The target was an ASCH domain-containing protein from Euryarchaeota.

Target sequence: MMTEKKKGLIVREPYATLIVEGEKVWEIRKSRTKIRGEVLIISNGKAIGKAELVDVLGPFSPEELAEHFDKHRAEPEFLKEYSNGKPLYAWVFKNAEKFEKPKEVEMAKGVQIWANVVLKD

Starting minibinder sequence: EKIYNLYIDKGQKIEPDVPIPAKLEFPDGTIEDVYAMFDDGFEYDPDDPYSVAVIKGDPDDDDDEQVYDVKIKLIN

Structure prediction before any mutation:
Amino acid sequence: MMTEKKKGLIVREPYATLIVEGEKVWEIRKSRTKIRGEVLIISNGKAIGKAELVDVLGPFSPEELAEHFDKHRAEPEFLKEYSNGKPLYAWVFKNAEKFEKPKEVEMAKGVQIWANVVLKD
Amino acid sequence: EKIYNLYIDKGQKIEPDVPIPAKLEFPDGTIEDVYAMFDDGFEYDPDDPYSVAVIKGDPDDDDDEQVYDVKIKLIN
Repeated sequence: MMTEKKKGLIVREPYATLIVEGEKVWEIRKSRTKIRGEVLIISNGKAIGKAELVDVLGPFSPEELAEHFDKHRAEPEFLKEYSNGKPLYAWVFKNAEKFEKPKEVEMAKGVQIWANVVLKD
Repeated sequence: EKIYNLYIDKGQKIEPDVPIPAKLEFPDGTIEDVYAMFDDGFEYDPDDPYSVAVIKGDPDDDDDEQVYDVKIKLIN
């Protein structure tokens, strides 16, 4: 049986939904990533959609990010606490697509940020 | 499906989204010095596999970054 592994990004709600709906185009993280291309957006253990990771911008301070709320949808106070004095980075998404319903996935129980994911049909 | 061994010093502080030094063991017994990335809420479990981002080389540069399925081993 041929299994196709895809990259999944673990994202908290409501941000995961905002990404797949195309309303949040910047995912704010404490680190850069070199991974690019199509990724599944994983929320509560299921793939709710996909998006293309095209760039990583930064470093940013929480204050600089406050001027881009329309892109990341995170409140300034949350970003300040999340940053804890360290630089932040924007993982830039395009071509978001929300699945009609969440898809079941197979992945390791101990997923950390990124997952190797197999979609279940 | 390949599951690798990832060795982390027991005394290593694990901060979310901070690359930490580790050793990645391949099936042929080769061991590489790498960095691994963990999320907040990480809880060590020796019996479960993890999916972790592994960086070979300088974590601050545009180096090789891949996702590995690993069993985590605490050493020392």

All structures were generated computationally, and the effects on binding were predicted from them rather than measured.

Owing to Asp39→Glu + Tyr50→Thr + Ser51→Val in the binder, the complex was predicted to weaken. In the starting design, Asp39 and Ser51 hydrogen-bonded through their backbones to target Gln112, while Tyr50 rested against target Gly110. The mutant could not be placed reliably, so no single mutation could be blamed, and the starting design remained the incumbent.

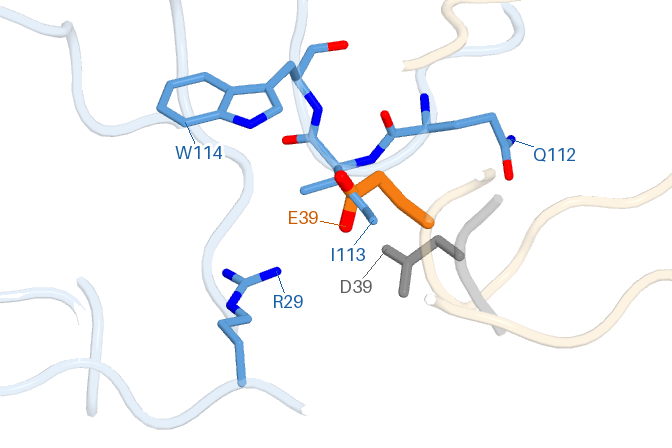
Asp39→Glu on the earlier pose near target Gln112 and Ile113, with the old side chain gray, the new one orange and target residues blue. Only one of the repeated predictions is pictured each time, with dashes for its possible hydrogen bonds; the text follows the consensus of the predictions, so the two can differ.

With Asp17→Gly + Ser51→Ile, predicted binding suffered. Binder Asp17 had lain against target Lys30, and Ser51, in the fourth strand, against target Ala115. No dependable pose emerged. As in the preceding mutant, a β-branched residue at position 51 may have crowded the backbone pairing.

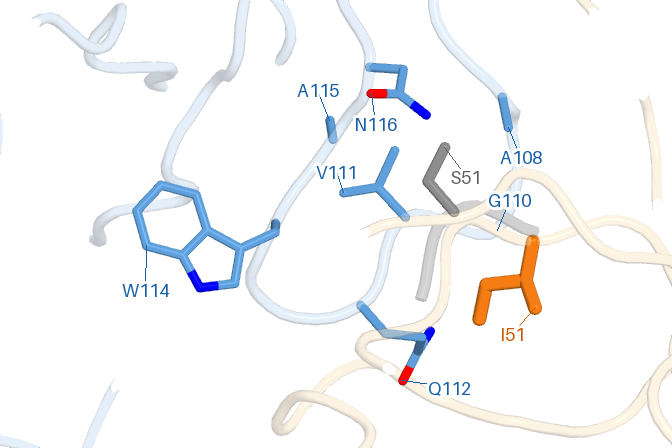
Ser51→Ile laid onto the earlier pose, beside target Gly110, Gln112 and Ala115.

The Tyr50→Val + Asp63→Glu substitutions greatly enhanced predicted affinity, and this mutant became the incumbent. Local contacts did not explain the gain: Val50 still met target Gly110, and Glu63 only grazed target Lys34, as aspartate had. Elsewhere, binder Pro16 replaced Asp17 against target Lys30, and Asp17 gained a salt bridge and a hydrogen bond with target Arg32, although some packing on target Gln112 was lost.

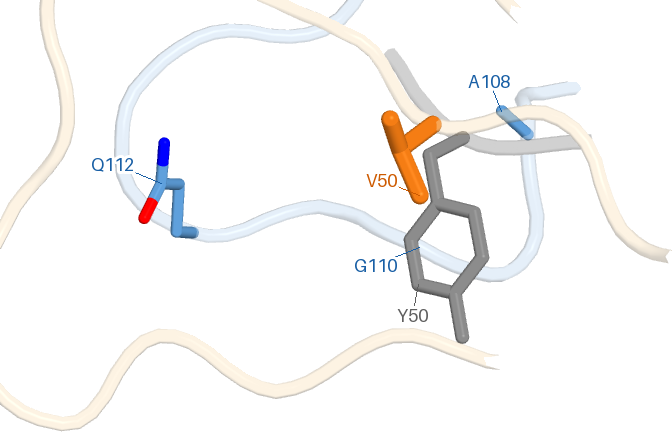
Tyr50→Val with target Ala108, Gly110 and Gln112.

Owing to Asp17→Thr + Phe42→Asn, the modelled complex weakened. Thr17 touched target Lys30 and Ser31 but lacked the aspartate's bonds to target Arg32 and Tyr89. Asn42 exchanged aromatic packing on target Gln112 for hydrogen bonds to that residue and the neighbouring Val111 backbone, which apparently did not compensate.

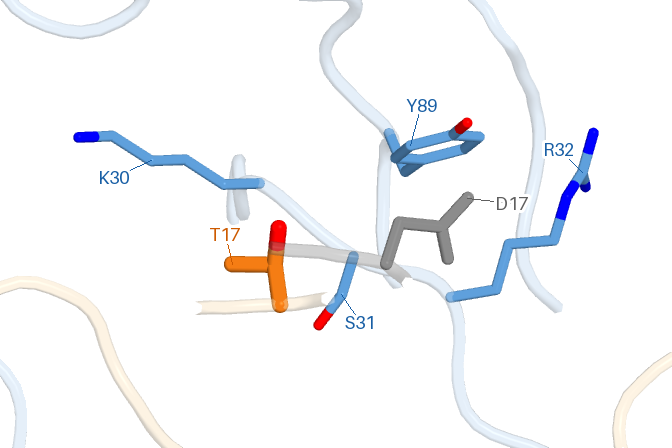
Asp17→Thr with target Lys30, Ser31, Arg32 and Tyr89.

In the case of Pro16→Glu + Phe38→His, predicted binding suffered severely. Glu16 formed a salt bridge with target Lys30, and His38 remained marginal to the interface. Binder Asp62 gained a bridge to target Lys34, but Asp17 lost its hold on target Ser31 and Arg32, perhaps because the rigid proline had helped position its loop.

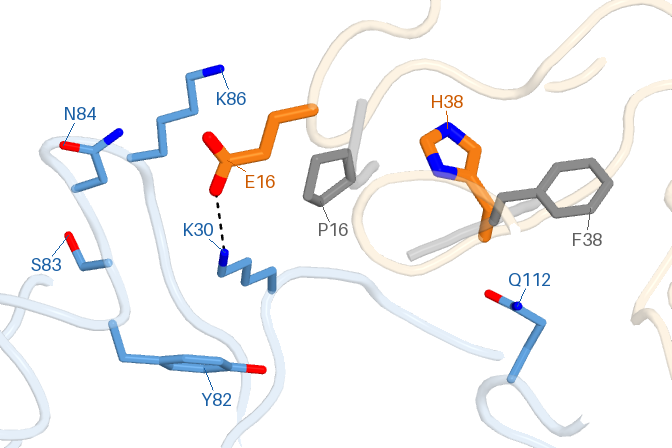
Pro16→Glu + Phe38→His near target Lys30 and Gln112, with the old binder laid onto the new pose.

The Val50→Gln + Glu65→Leu substitutions sharply reduced predicted affinity. Val50 had contacted target Gly110, while Glu65, in the binder's fifth strand, had hydrogen-bonded to target Thr33 and the backbone of target Lys34. A leucine side chain can make neither bond, a plausible cause, although the mutant's placement was uncertain.

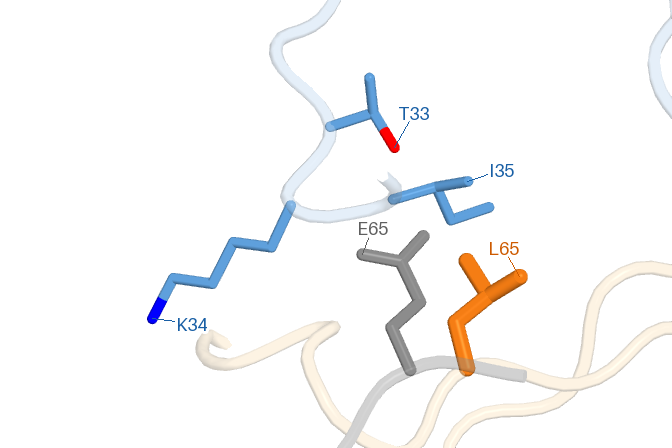
Glu65→Leu with target Thr33, Lys34 and Ile35.

Owing to Glu15→Met + Pro16→Asp + Asp39→Leu, the complex was predicted to weaken markedly. Met15 gave up the salt bridge to target Lys86, whereas Asp16 and Leu39 kept their predecessors' contacts. Binder Asp40 also lost its bridge to target Lys30, and Asp17 its packing on target Tyr89, so the damage may have been partly indirect.

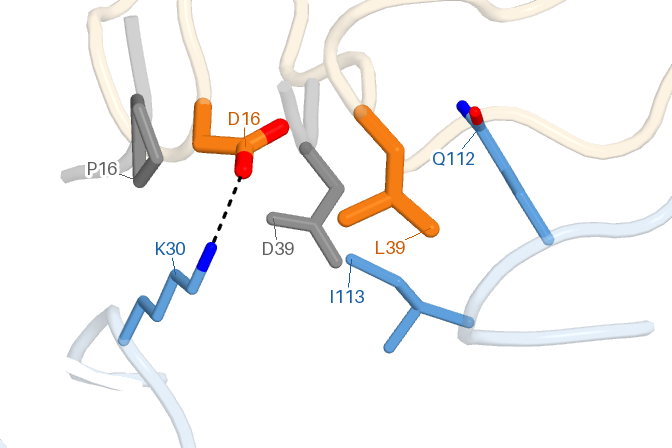
Pro16→Asp + Asp39→Leu with target Lys30, Gln112 and Ile113.

As for Asp40→Glu + Glu65→Tyr, computed binding deteriorated greatly, and no trustworthy pose was found. Glutamate preserved the charge that had paired binder Asp40 with target Lys30 but lengthened its reach. Tyrosine replaced the carboxylate facing target Thr33 with a bulky ring. Either could have spoiled a closely fitted polar contact.

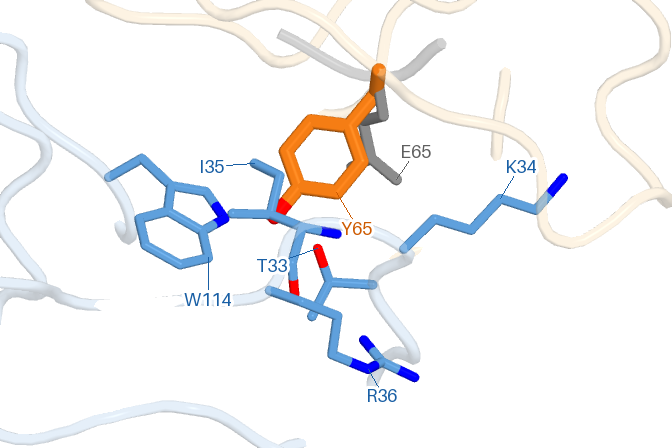
Glu65→Tyr laid onto the earlier pose, beside target Thr33, Lys34 and Ile35.

The Asp17→Gly + Val50→Tyr + Asp62→Tyr substitutions strongly enhanced predicted affinity and were carried forward in the new incumbent. Where Asp62 had only brushed target Lys34, Tyr62 lay against both that residue and target Arg32, whose long side chains suit an aromatic face. The restored Tyr50 still met target Gly110, and binder Phe38, Asp39 and Ser51 recovered contacts with target Gln112. Gly17 surrendered the bonds to target Arg32 and Tyr89, which were evidently dispensable in this setting. No mutation could be credited alone.

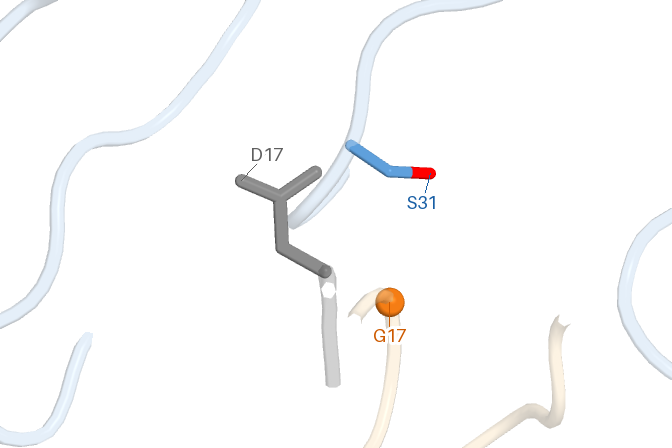
Asp17→Gly near target Ser31, with the old binder laid onto the new pose.

After Glu15→Leu + Pro49→Glu, the complex was predicted to hold about as well as before, and the incumbent was retained. Leu15 lost the salt bridge to target Lys86, suggesting that it contributed little. Glu49 no longer touched target Ala108 but kept the main-chain hydrogen bond with target Gly110, and binder Ser51 gained a bond to the backbone of target Trp114.

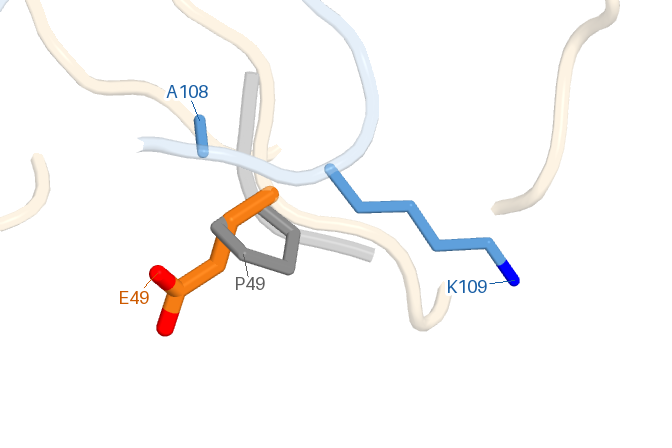
Pro49→Glu with target Ala108 and Lys109.

With Ser51→Asn + Glu65→Leu, predicted binding suffered heavily. Ser51 had paired with the backbone of target Gly110 and Gln112, where even a polar replacement might be too large, and leucine again removed the group that bonded to target Thr33 and Lys34. Without a reliable pose, both explanations remained inferences.

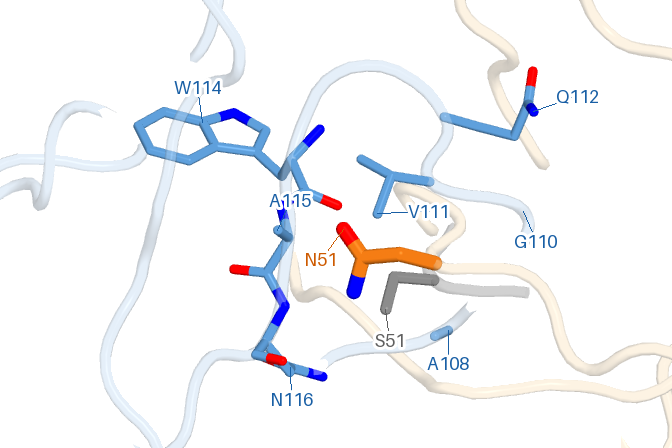
Ser51→Asn laid onto the earlier pose, beside target Gly110, Gln112 and Trp114.

The Glu63→Asp + Glu65→Gln substitutions greatly reduced expected affinity and left the binder's placement unresolved. Glu63 had made no persistent contact, so suspicion fell on Glu65, whose carboxylate probably accepted hydrogen bonds from target Thr33 and Lys34 better than an amide could. However, Glu63 had arrived in an improved mutant, and its reversal might also have mattered.

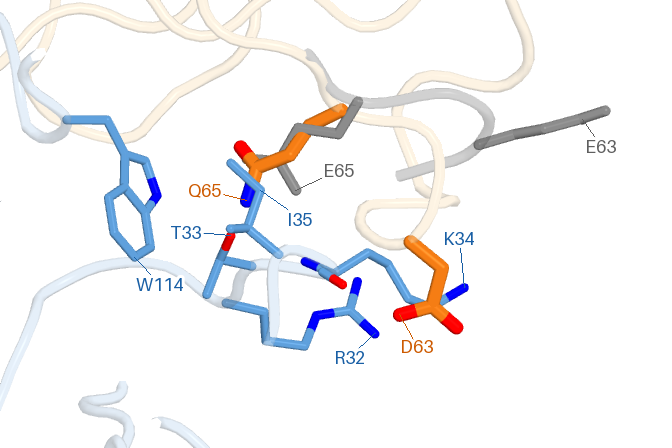
Glu63→Asp + Glu65→Gln laid onto the earlier pose, beside target Arg32, Thr33 and Lys34.

Owing to Lys2→Glu + Ser51→Ile + Glu65→Tyr, the modelled complex weakened substantially and had no well-defined arrangement. Binder Lys2 had not engaged the target steadily. The likelier causes were added bulk at the backbone pairing with target Gly110 and Gln112 and loss of the carboxylate beside target Thr33.

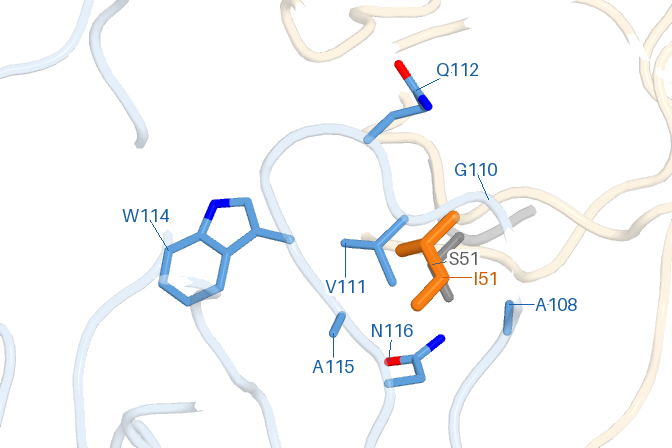
Ser51→Ile laid onto the earlier pose, near target Gly110, Val111 and Gln112.

In the case of Asp39→Leu + Ser51→Val + Asp69→Arg, predicted binding fell steeply. Binder Asp69 had formed a salt bridge with target Lys5 and a hydrogen bond with target Asn116, and arginine would be expected to repel that lysine. The other mutations altered residues bonded to target Gln112. The pose was too uncertain to distinguish these effects.

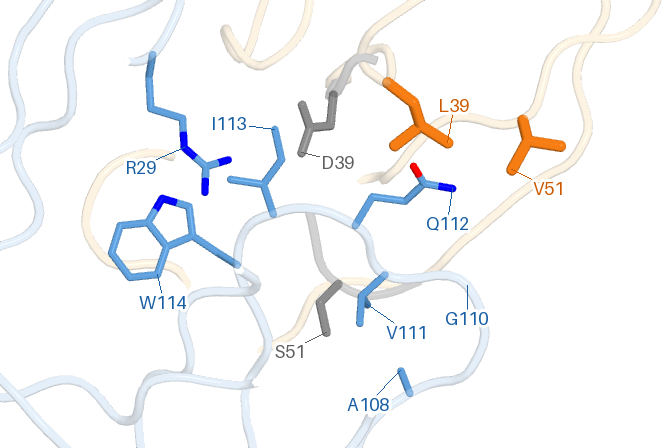
Asp39→Leu + Ser51→Val with target Gly110, Gln112 and Ile113.

The Phe38→Ala + Tyr62→Asp + Val67→His substitutions markedly reduced predicted affinity, and the binder adopted a different pose. Ala38 lost contact with target Gln112, and Asp62 left target Arg32 and Lys34 for Lys7 and Ile35. Val67 had nestled against target Lys7, Trp114 and Asn116, whereas His67 met target Ser31, Trp91 and Ile113. The original nonpolar surfaces may together have fixed the binder's orientation.

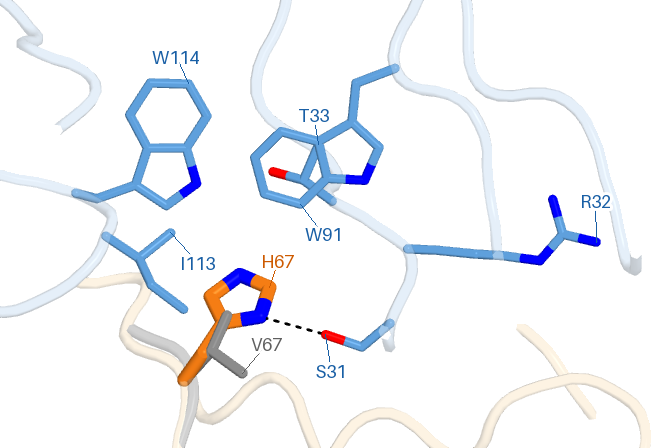
Val67→His near target Ser31, Trp91 and Ile113, with the old binder laid onto the new pose.

Owing to Asp40→Gly + Asp60→Gly, the complex was predicted to weaken greatly. Gly40 lost the salt bridge to target Lys30, and Gly60 no longer made a backbone hydrogen bond to target Arg32. Glycine may also have loosened both loops while removing negative charge opposite a basic surface.

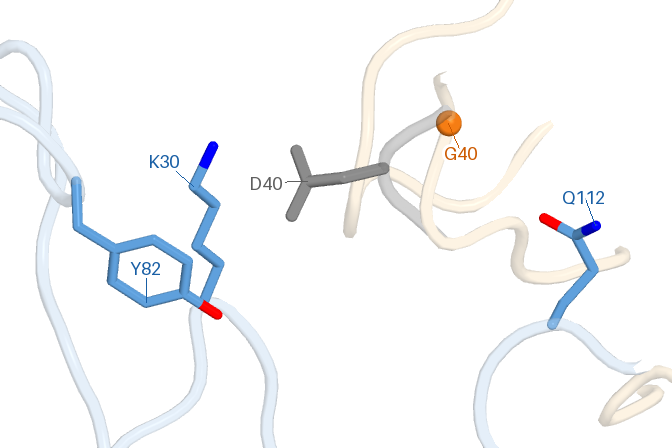
Asp40→Gly with target Lys30, Tyr82 and Gln112.

The best design overall carried Asp17→Gly + Asp62→Tyr + Asp63→Glu relative to the start. It was predicted to bind far better, with a confidently modelled interface.

Final sequence: EKIYNLYIDKGQKIEPGVPIPAKLEFPDGTIEDVYAMFDDGFEYDPDDPYSVAVIKGDPDDYEDEQVYDVKIKLIN

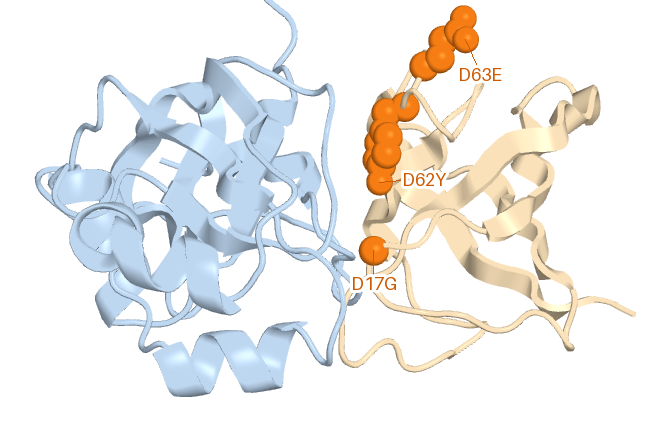
The final complex, with the target pale blue, the binder pale orange and side chains that differ from the start as orange spheres.

Taken together, the predictions favored a binder that paired its backbone with the target's Gly110–Gln112 loop through positions 49 and 51, with a small serine at 51 and aromatic Phe38 and Phe42 against target Gln112. Along the target's Lys30–Ile35 loop, they favored aspartate at binder positions 40 and 60, tyrosine at 62 and glutamate at 65. A compact, nonpolar Val67 against target Trp114 and an acidic Asp69 opposite target Lys5 completed the interface. The binder side chains at 15 and 49 appeared more tolerant.

Because every mutant combined mutations, these preferences remained inferences. The clearest things to avoid were a larger residue at binder position 51 and any replacement of Glu65, even by glutamine, since every such mutant lost both predicted affinity and a reliable pose. On thinner evidence, the predictions also disfavored glycine at 40 and 60, histidine at 67 and a positive charge at 69.